Antibody substitutions against a filamentous hemagglutinin family protein

The binder covers a helical face of its target, a filamentous hemagglutinin family outer membrane protein from Pseudomonadota, along with neighboring strands and loops. This surface mixes charged side chains with patches of leucine, valine and proline. The binder is an antibody Fv whose heavy and light chain residues are marked HC and LC; residues without a chain label belong to the target.

The target, possibly one domain of the full protein, has this sequence: MLKRLGDGFYEQRLIREQVVALTGQRYLDGYSNDEEQFKALMDAGIAFGKQYNLTPGVALTAEQMALLTGDIVWLVNTTVTLPDGSTQTVQVPQVYARVKTR

The starting antibody is: VH: EVQLVESGGGLVQPGGSLRLSCAASGFDVLINPIHWVRKAPGKGLEWVARILPLVPTTRYADSVKGRFTISADTSKNTAYLQMNSLRAEDTAVYYCSREDLETDEPFDYWGQGTLVTVSS VL: DIQMTQSPSSLSASVGDRVTITCRASQDIDNYLAWYQEKPGKAPKLLIYSASSLQSGVPSRFSGSRSGTDFTLTISSLQPEDFATYYCQQDYRAPLTFGQGTKVEIK

Numbering runs sequentially along each chain and follows no antibody scheme. All structures and outcomes here come from computation, with nothing measured by experiment. Each candidate is built from and compared with the parent sequence, meaning the best design up to that point.

The first candidate carries HC T57Y in CDR-H2, where threonine hydrogen bonds to E17 and rests against E17 and A21 on a target helix. The result is a predicted loss. Tyrosine still touches both residues but gives up the hydrogen bond, and HC L52, HC L54 and HC V55 each lose contact with part of the helix. The ring is probably too bulky to let this loop sit close.

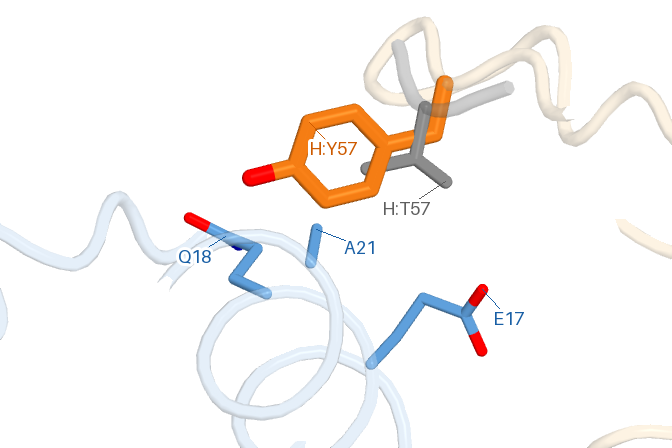
HC T57Y beside target E17, Q18 and A21, with the old side chain in gray, the new one in orange and target residues in blue. In every panel, a dashed line is a polar contact in that particular model; only those that persist from model to model count as bonds in the text.

HC I31F is next, paired with HC D104E. The CDR-H1 isoleucine bonds to Y10 through its backbone, while the CDR-H3 aspartate forms salt bridges with R13 and R16 near the like-charged D34. The prediction is essentially unchanged. Phenylalanine reaches K3, L5 and V90, and glutamate keeps the bridges, but hydrogen bonds to Q94 and T81 and a salt bridge to R26 disappear elsewhere. The added packing may be offset by those losses.

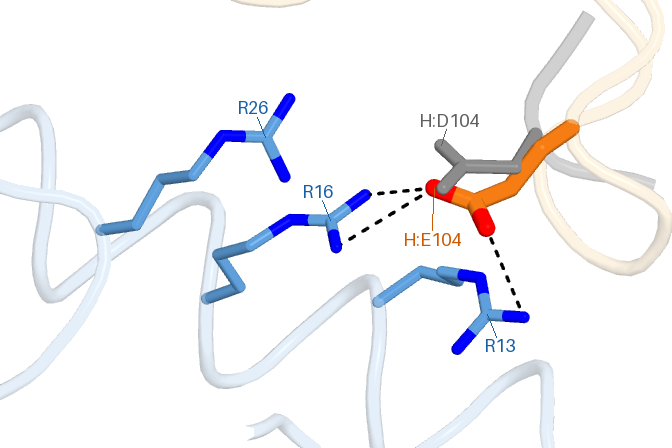
HC D104E with target R13, R16 and R26.

Another candidate combines HC L101Y, HC E102M and HC D104P in CDR-H3 with LC A94N. In the parent sequence, the leucine lies against Y10 and R13, the glutamate is near D7, the aspartate pairs with R13 and R16, and the alanine grazes V20 and G24. A large predicted loss follows, and the antibody cannot be placed reliably on the target. Proline cannot form the aspartate's salt bridges and restricts the backbone, which is a plausible cause, though any of the substitutions could contribute.

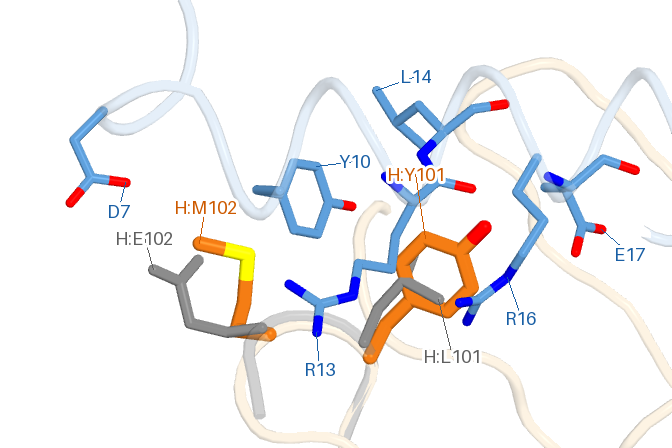
HC L101Y and HC E102M laid onto the parent's pose, near target D7, Y10, R13 and R16.

HC N32W, HC L54W, HC L101E and LC Y92W are tried together. The asparagine has no stable partner, HC L54 contacts L14 and V92, HC L101 contacts Y10 and R13, and LC Y92 holds R26 by packing and a backbone hydrogen bond. This too is a large predicted loss, with no dependable binding arrangement to inspect. Crowding by the tryptophans, or a charge where leucine packed, could be responsible.

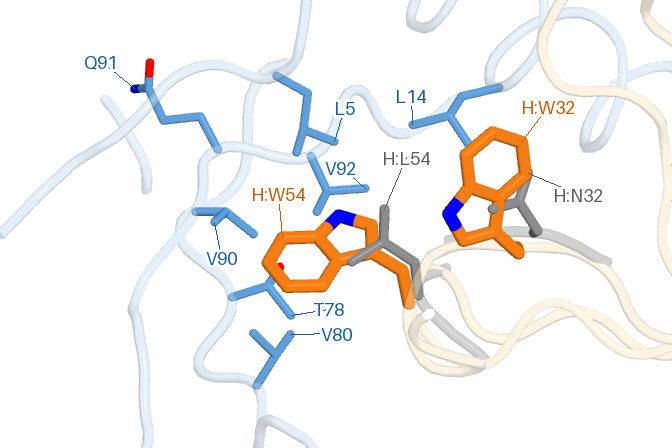
HC L54W and HC N32W laid onto the parent's pose, near target L5, L14, V80 and V92.

HC D28M replaces a CDR-H1 aspartate that sits against P83 in a target loop. It brings a predicted gain and becomes part of the parent sequence. Methionine touches the same proline, so the benefit seems to lie in the kind of contact. A flexible nonpolar side chain suits a proline ring, which offers a carboxylate nothing in return for lost water.

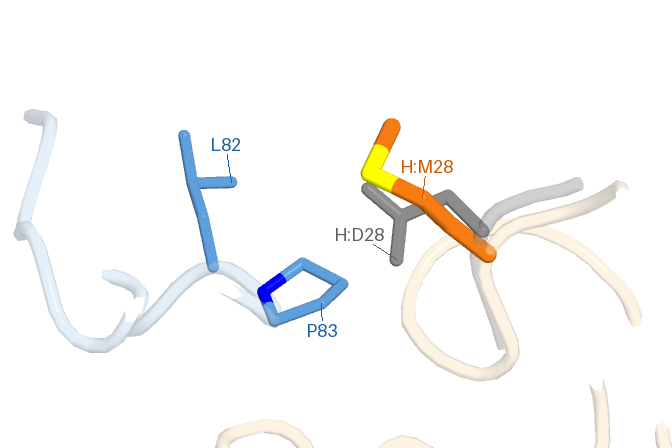
HC D28M next to target L82 and P83.

With that methionine in place, HC L54N alters the CDR-H2 leucine that now nestles among L5, L14 and V92. The candidate shows a predicted loss. Asparagine hydrogen bonds to Y10 but leaves the hydrophobic cluster, while HC V55 loses its bond to Q94 and HC T57 lets go of E17. The leucine probably anchors the loop and positions its neighbors.

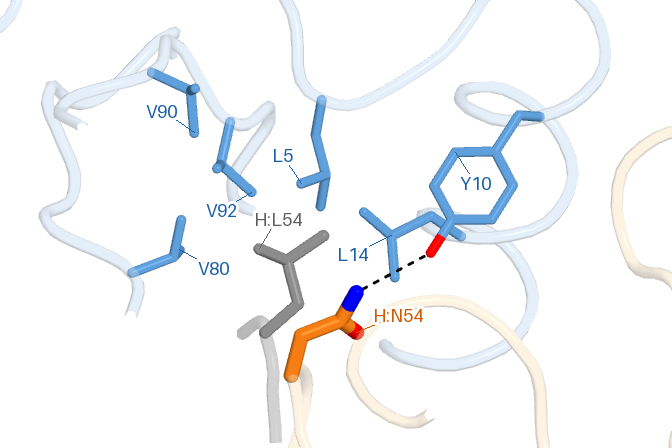
HC L54N among target L5, Y10, L14 and V92.

HC L54Y changes the same leucine, together with LC Y32V in CDR-L1, where tyrosine leans on R26 and hydrogen bonds to Y27. The predicted loss is large. HC Y54 keeps L14 and V92 and bonds to Q94 and the P93 backbone, yet HC V55 and HC T57 again lose their bonds to Q94 and E17. LC V32 hardly reaches R26. A displaced CDR-H2 and thinner light chain packing may both count.

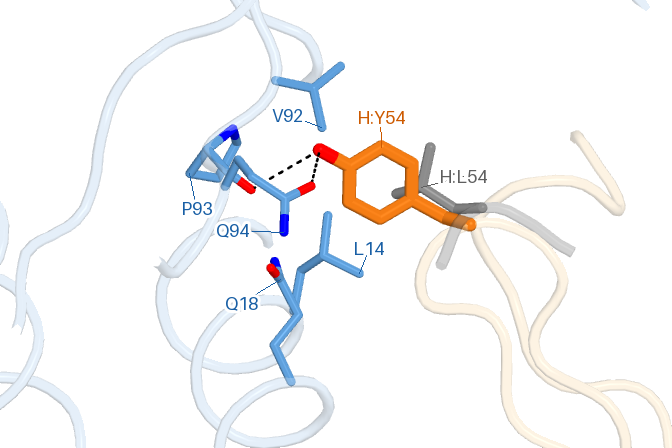
HC L54Y near target L14, V92, P93 and Q94, with the parent laid onto the candidate's pose.

HC D104E returns on its own, lengthening the acid that pairs with R13 and R16. It comes out about level with the parent sequence. Glutamate retains those salt bridges and remains close to D34. LC Y32 gains hydrogen bonds, while LC D91 loses its salt bridge to R26 and HC T57 sheds some packing. Either acid appears able to serve this pair of arginines.

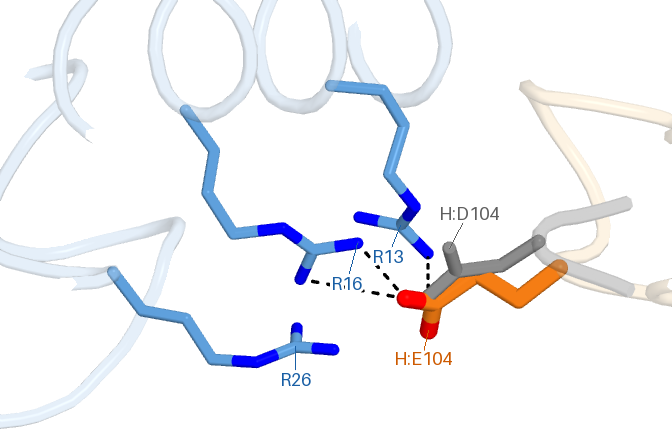
HC D104E alongside target R13, R16 and R26.

HC R59N and LC Y32D replace an arginine that only brushes V20, A21 and G24 and the tyrosine that meets R26 and Y27. Together they give a predicted loss. The aspartate forms a salt bridge with R26, but the asparagine finds no lasting contact, and HC L52 and HC T57 lose packing along the helix. An exposed charge pair may be a poor trade for a ring against R26, although the two substitutions cannot be separated.

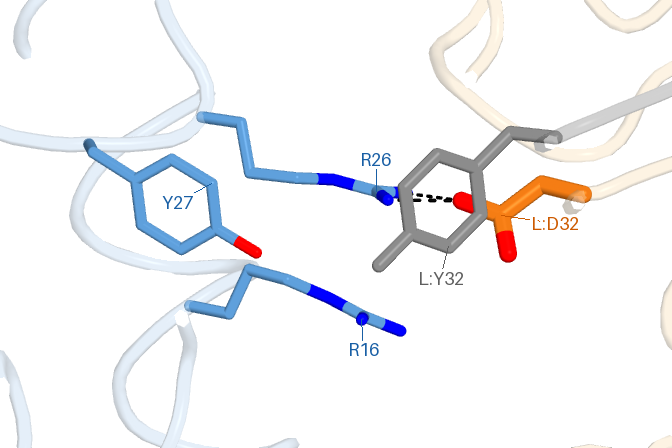
LC Y32D with target R16, R26 and Y27.

HC L30Q comes with LC Y92L. The CDR-H1 leucine touches V80 on a target strand, and the CDR-L3 tyrosine engages R26. Here the outcome is a predicted loss. Glutamine stays on V80 and bonds to the backbone of T79 and T81, and LC L92 preserves the R26 contacts. However, framework residues HC T74 and HC N77 release T81 and P83, and LC R93 leaves Q25. These indirect losses may outweigh the new bonds.

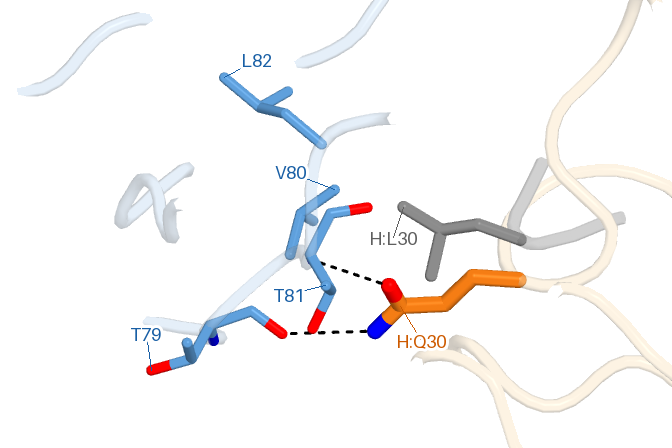
HC L30Q beside target T79, V80, T81 and L82.

HC L30F and HC L54G enlarge the residue on V80 and remove the side chain that meets L5, L14 and V92. The pair produces a large predicted loss, leaving the geometry of the complex uncertain. Emptying the hydrophobic site at HC 54 fits the earlier results there, but the phenylalanine may also do harm.

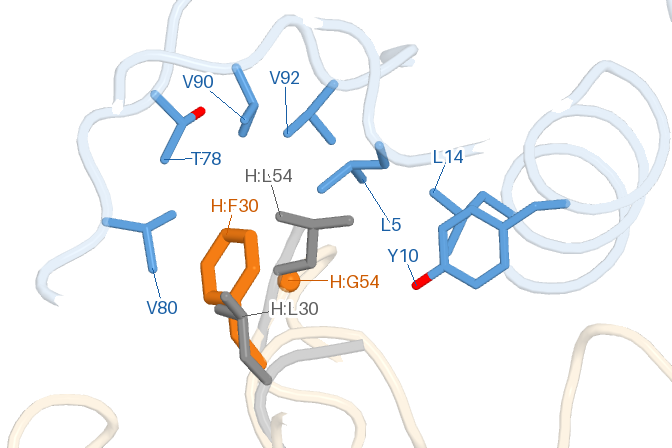
HC L30F and HC L54G with target L5, L14, V80 and V92.

HC V55N changes a CDR-H2 valine that contacts L14 and Q18 and bonds to Q94 through its backbone. A predicted loss results. Asparagine hydrogen bonds to Q18 but no longer engages L14 or Q94, and CDR-L3 loses contacts along G24, Q25 and R26. As at HC 54, a new polar bond seems not to repay the nonpolar packing it replaces.

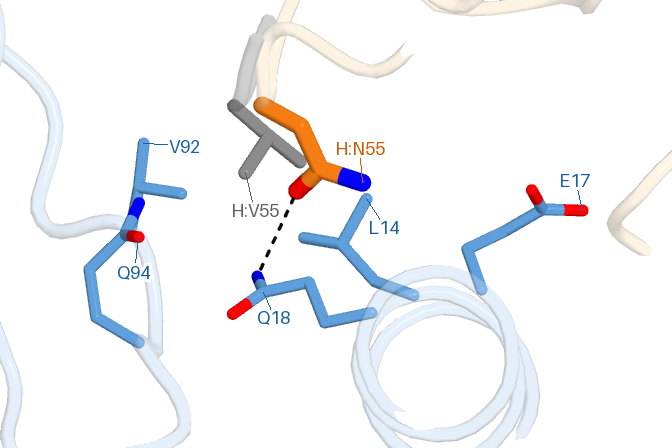
HC V55N near target L14, Q18 and Q94.

HC R59F and LC Y32W revisit the arginine at the edge of V20, A21 and G24 and the tyrosine on R26 and Y27. There is no clear predicted change. Phenylalanine settles on V20 and A21, and tryptophan covers R26 without bonding to Y27, while contacts with Q18, G24 and Q25 lapse elsewhere. Both rings may be tolerated, or their effects may cancel.

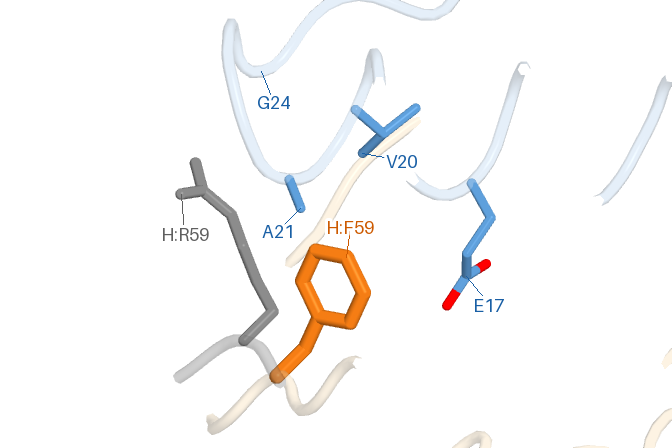
HC R59F with target E17, V20, A21 and G24.

HC I31G and LC A94S alter residues that bind through their backbones, to Y10 and G24 respectively. This candidate yields a predicted gain, and both substitutions are carried forward. The backbone bonds persist, HC R59 now forms a salt bridge with E17 and touches V20, and LC R93 hydrogen bonds to Q25, although LC Y92 loses its bond to R26. The substituted residues' own contacts do not explain the gain; a small adjustment of the loops may help their neighbors.

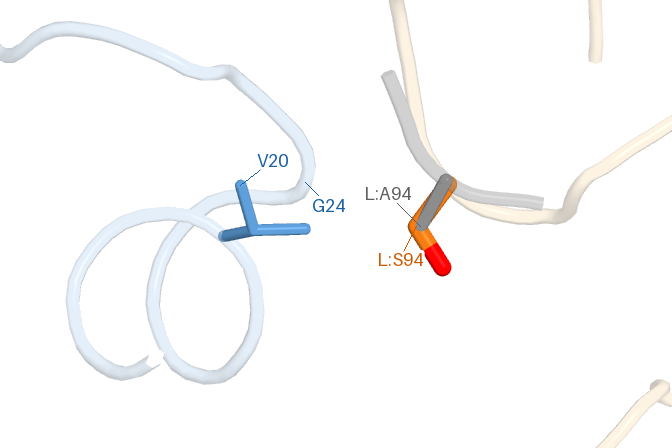
LC A94S beside target V20 and G24.

On the new parent sequence, LC Y32F removes the hydroxyl from the ring that lies on R26 and bonds to Y27. The prediction holds steady, and tyrosine is retained. Phenylalanine keeps the R26 packing and drops only the Y27 bond, which suggests that the ring matters more than its hydroxyl.

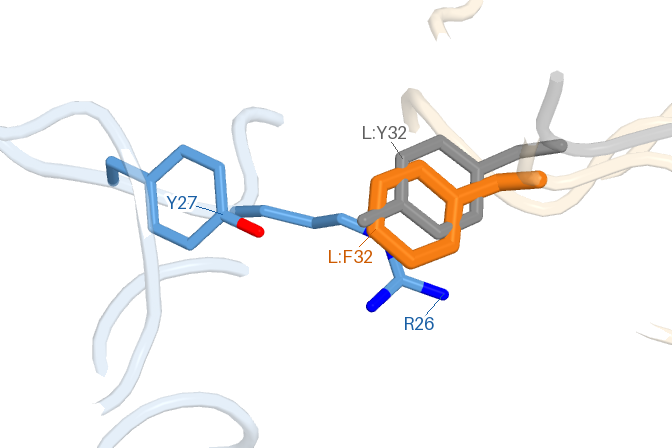
LC Y32F with target R26 and Y27.

HC N32D, HC E99A, HC F107L and LC D30S all replace residues with no consistent target contact. The combination gives a predicted gain and is kept. HC D32 forms a salt bridge with R4, which also pairs with HC D100 and bonds to the HC G31 backbone. HC L30 picks up M1, and HC E102 leaves Y10. The other new residues remain out of contact. Recruiting R4 is the likeliest explanation, but indirect effects, such as removing the charge at HC 99, may share the credit.

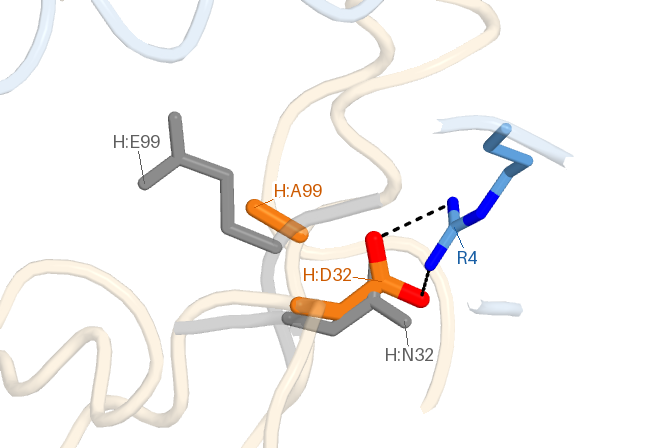
HC N32D and HC E99A with target R4.

That candidate is the best design overall and a large predicted gain over the start. It carries HC D28M, HC I31G, HC N32D, HC E99A, HC F107L, LC D30S and LC A94S.

Its sequence is: VH: EVQLVESGGGLVQPGGSLRLSCAASGFMVLGDPIHWVRKAPGKGLEWVARILPLVPTTRYADSVKGRFTISADTSKNTAYLQMNSLRAEDTAVYYCSRADLETDEPLDYWGQGTLVTVSS VL: DIQMTQSPSSLSASVGDRVTITCRASQDISNYLAWYQEKPGKAPKLLIYSASSLQSGVPSRFSGSRSGTDFTLTISSLQPEDFATYYCQQDYRSPLTFGQGTKVEIK

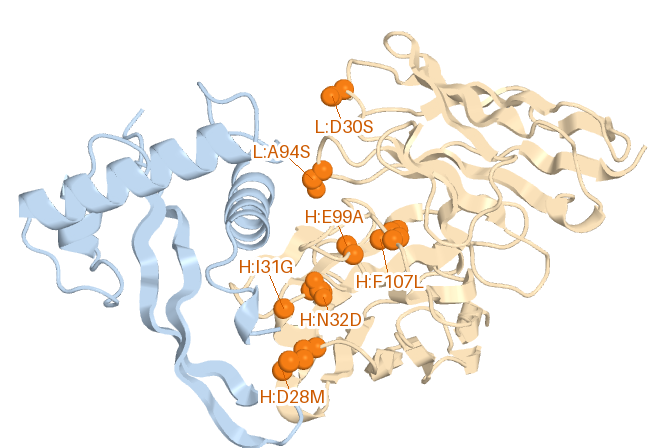
The whole final complex, with the target in pale blue, the binder in pale orange and side chains that differ from the start as orange spheres.

The predictions favor a compact CDR-H2 against this target, with leucine at HC 54 on the L14 and V92 patch, valine at HC 55 beside Q18, and threonine at HC 57 bonding to E17, which HC R50 and HC R59 also engage. In CDR-H1 they favor nonpolar side chains toward V80 and P83, namely methionine at HC 28 and, less certainly, leucine at HC 30. Glycine at HC 31 and serine at LC 94 are supported only as a pair.

The target's arginines carry much of the remaining modelled interface. R4 is met by acids at HC 32 and HC 100, while R13 and R16 accept aspartate or glutamate at HC 104, with HC L101 packed alongside. R26 pairs with LC D91 and appears to prefer an aromatic ring at LC 32. The predictions argue against asparagine at HC 54 or HC 55 and a bulky ring at HC 57. On the weaker evidence of combined substitutions, they also discourage resizing HC 54, replacing HC L101, or removing the HC 104 acid or the LC 32 ring. Above all, they disfavor adding a hydrogen bond at the cost of existing nonpolar packing.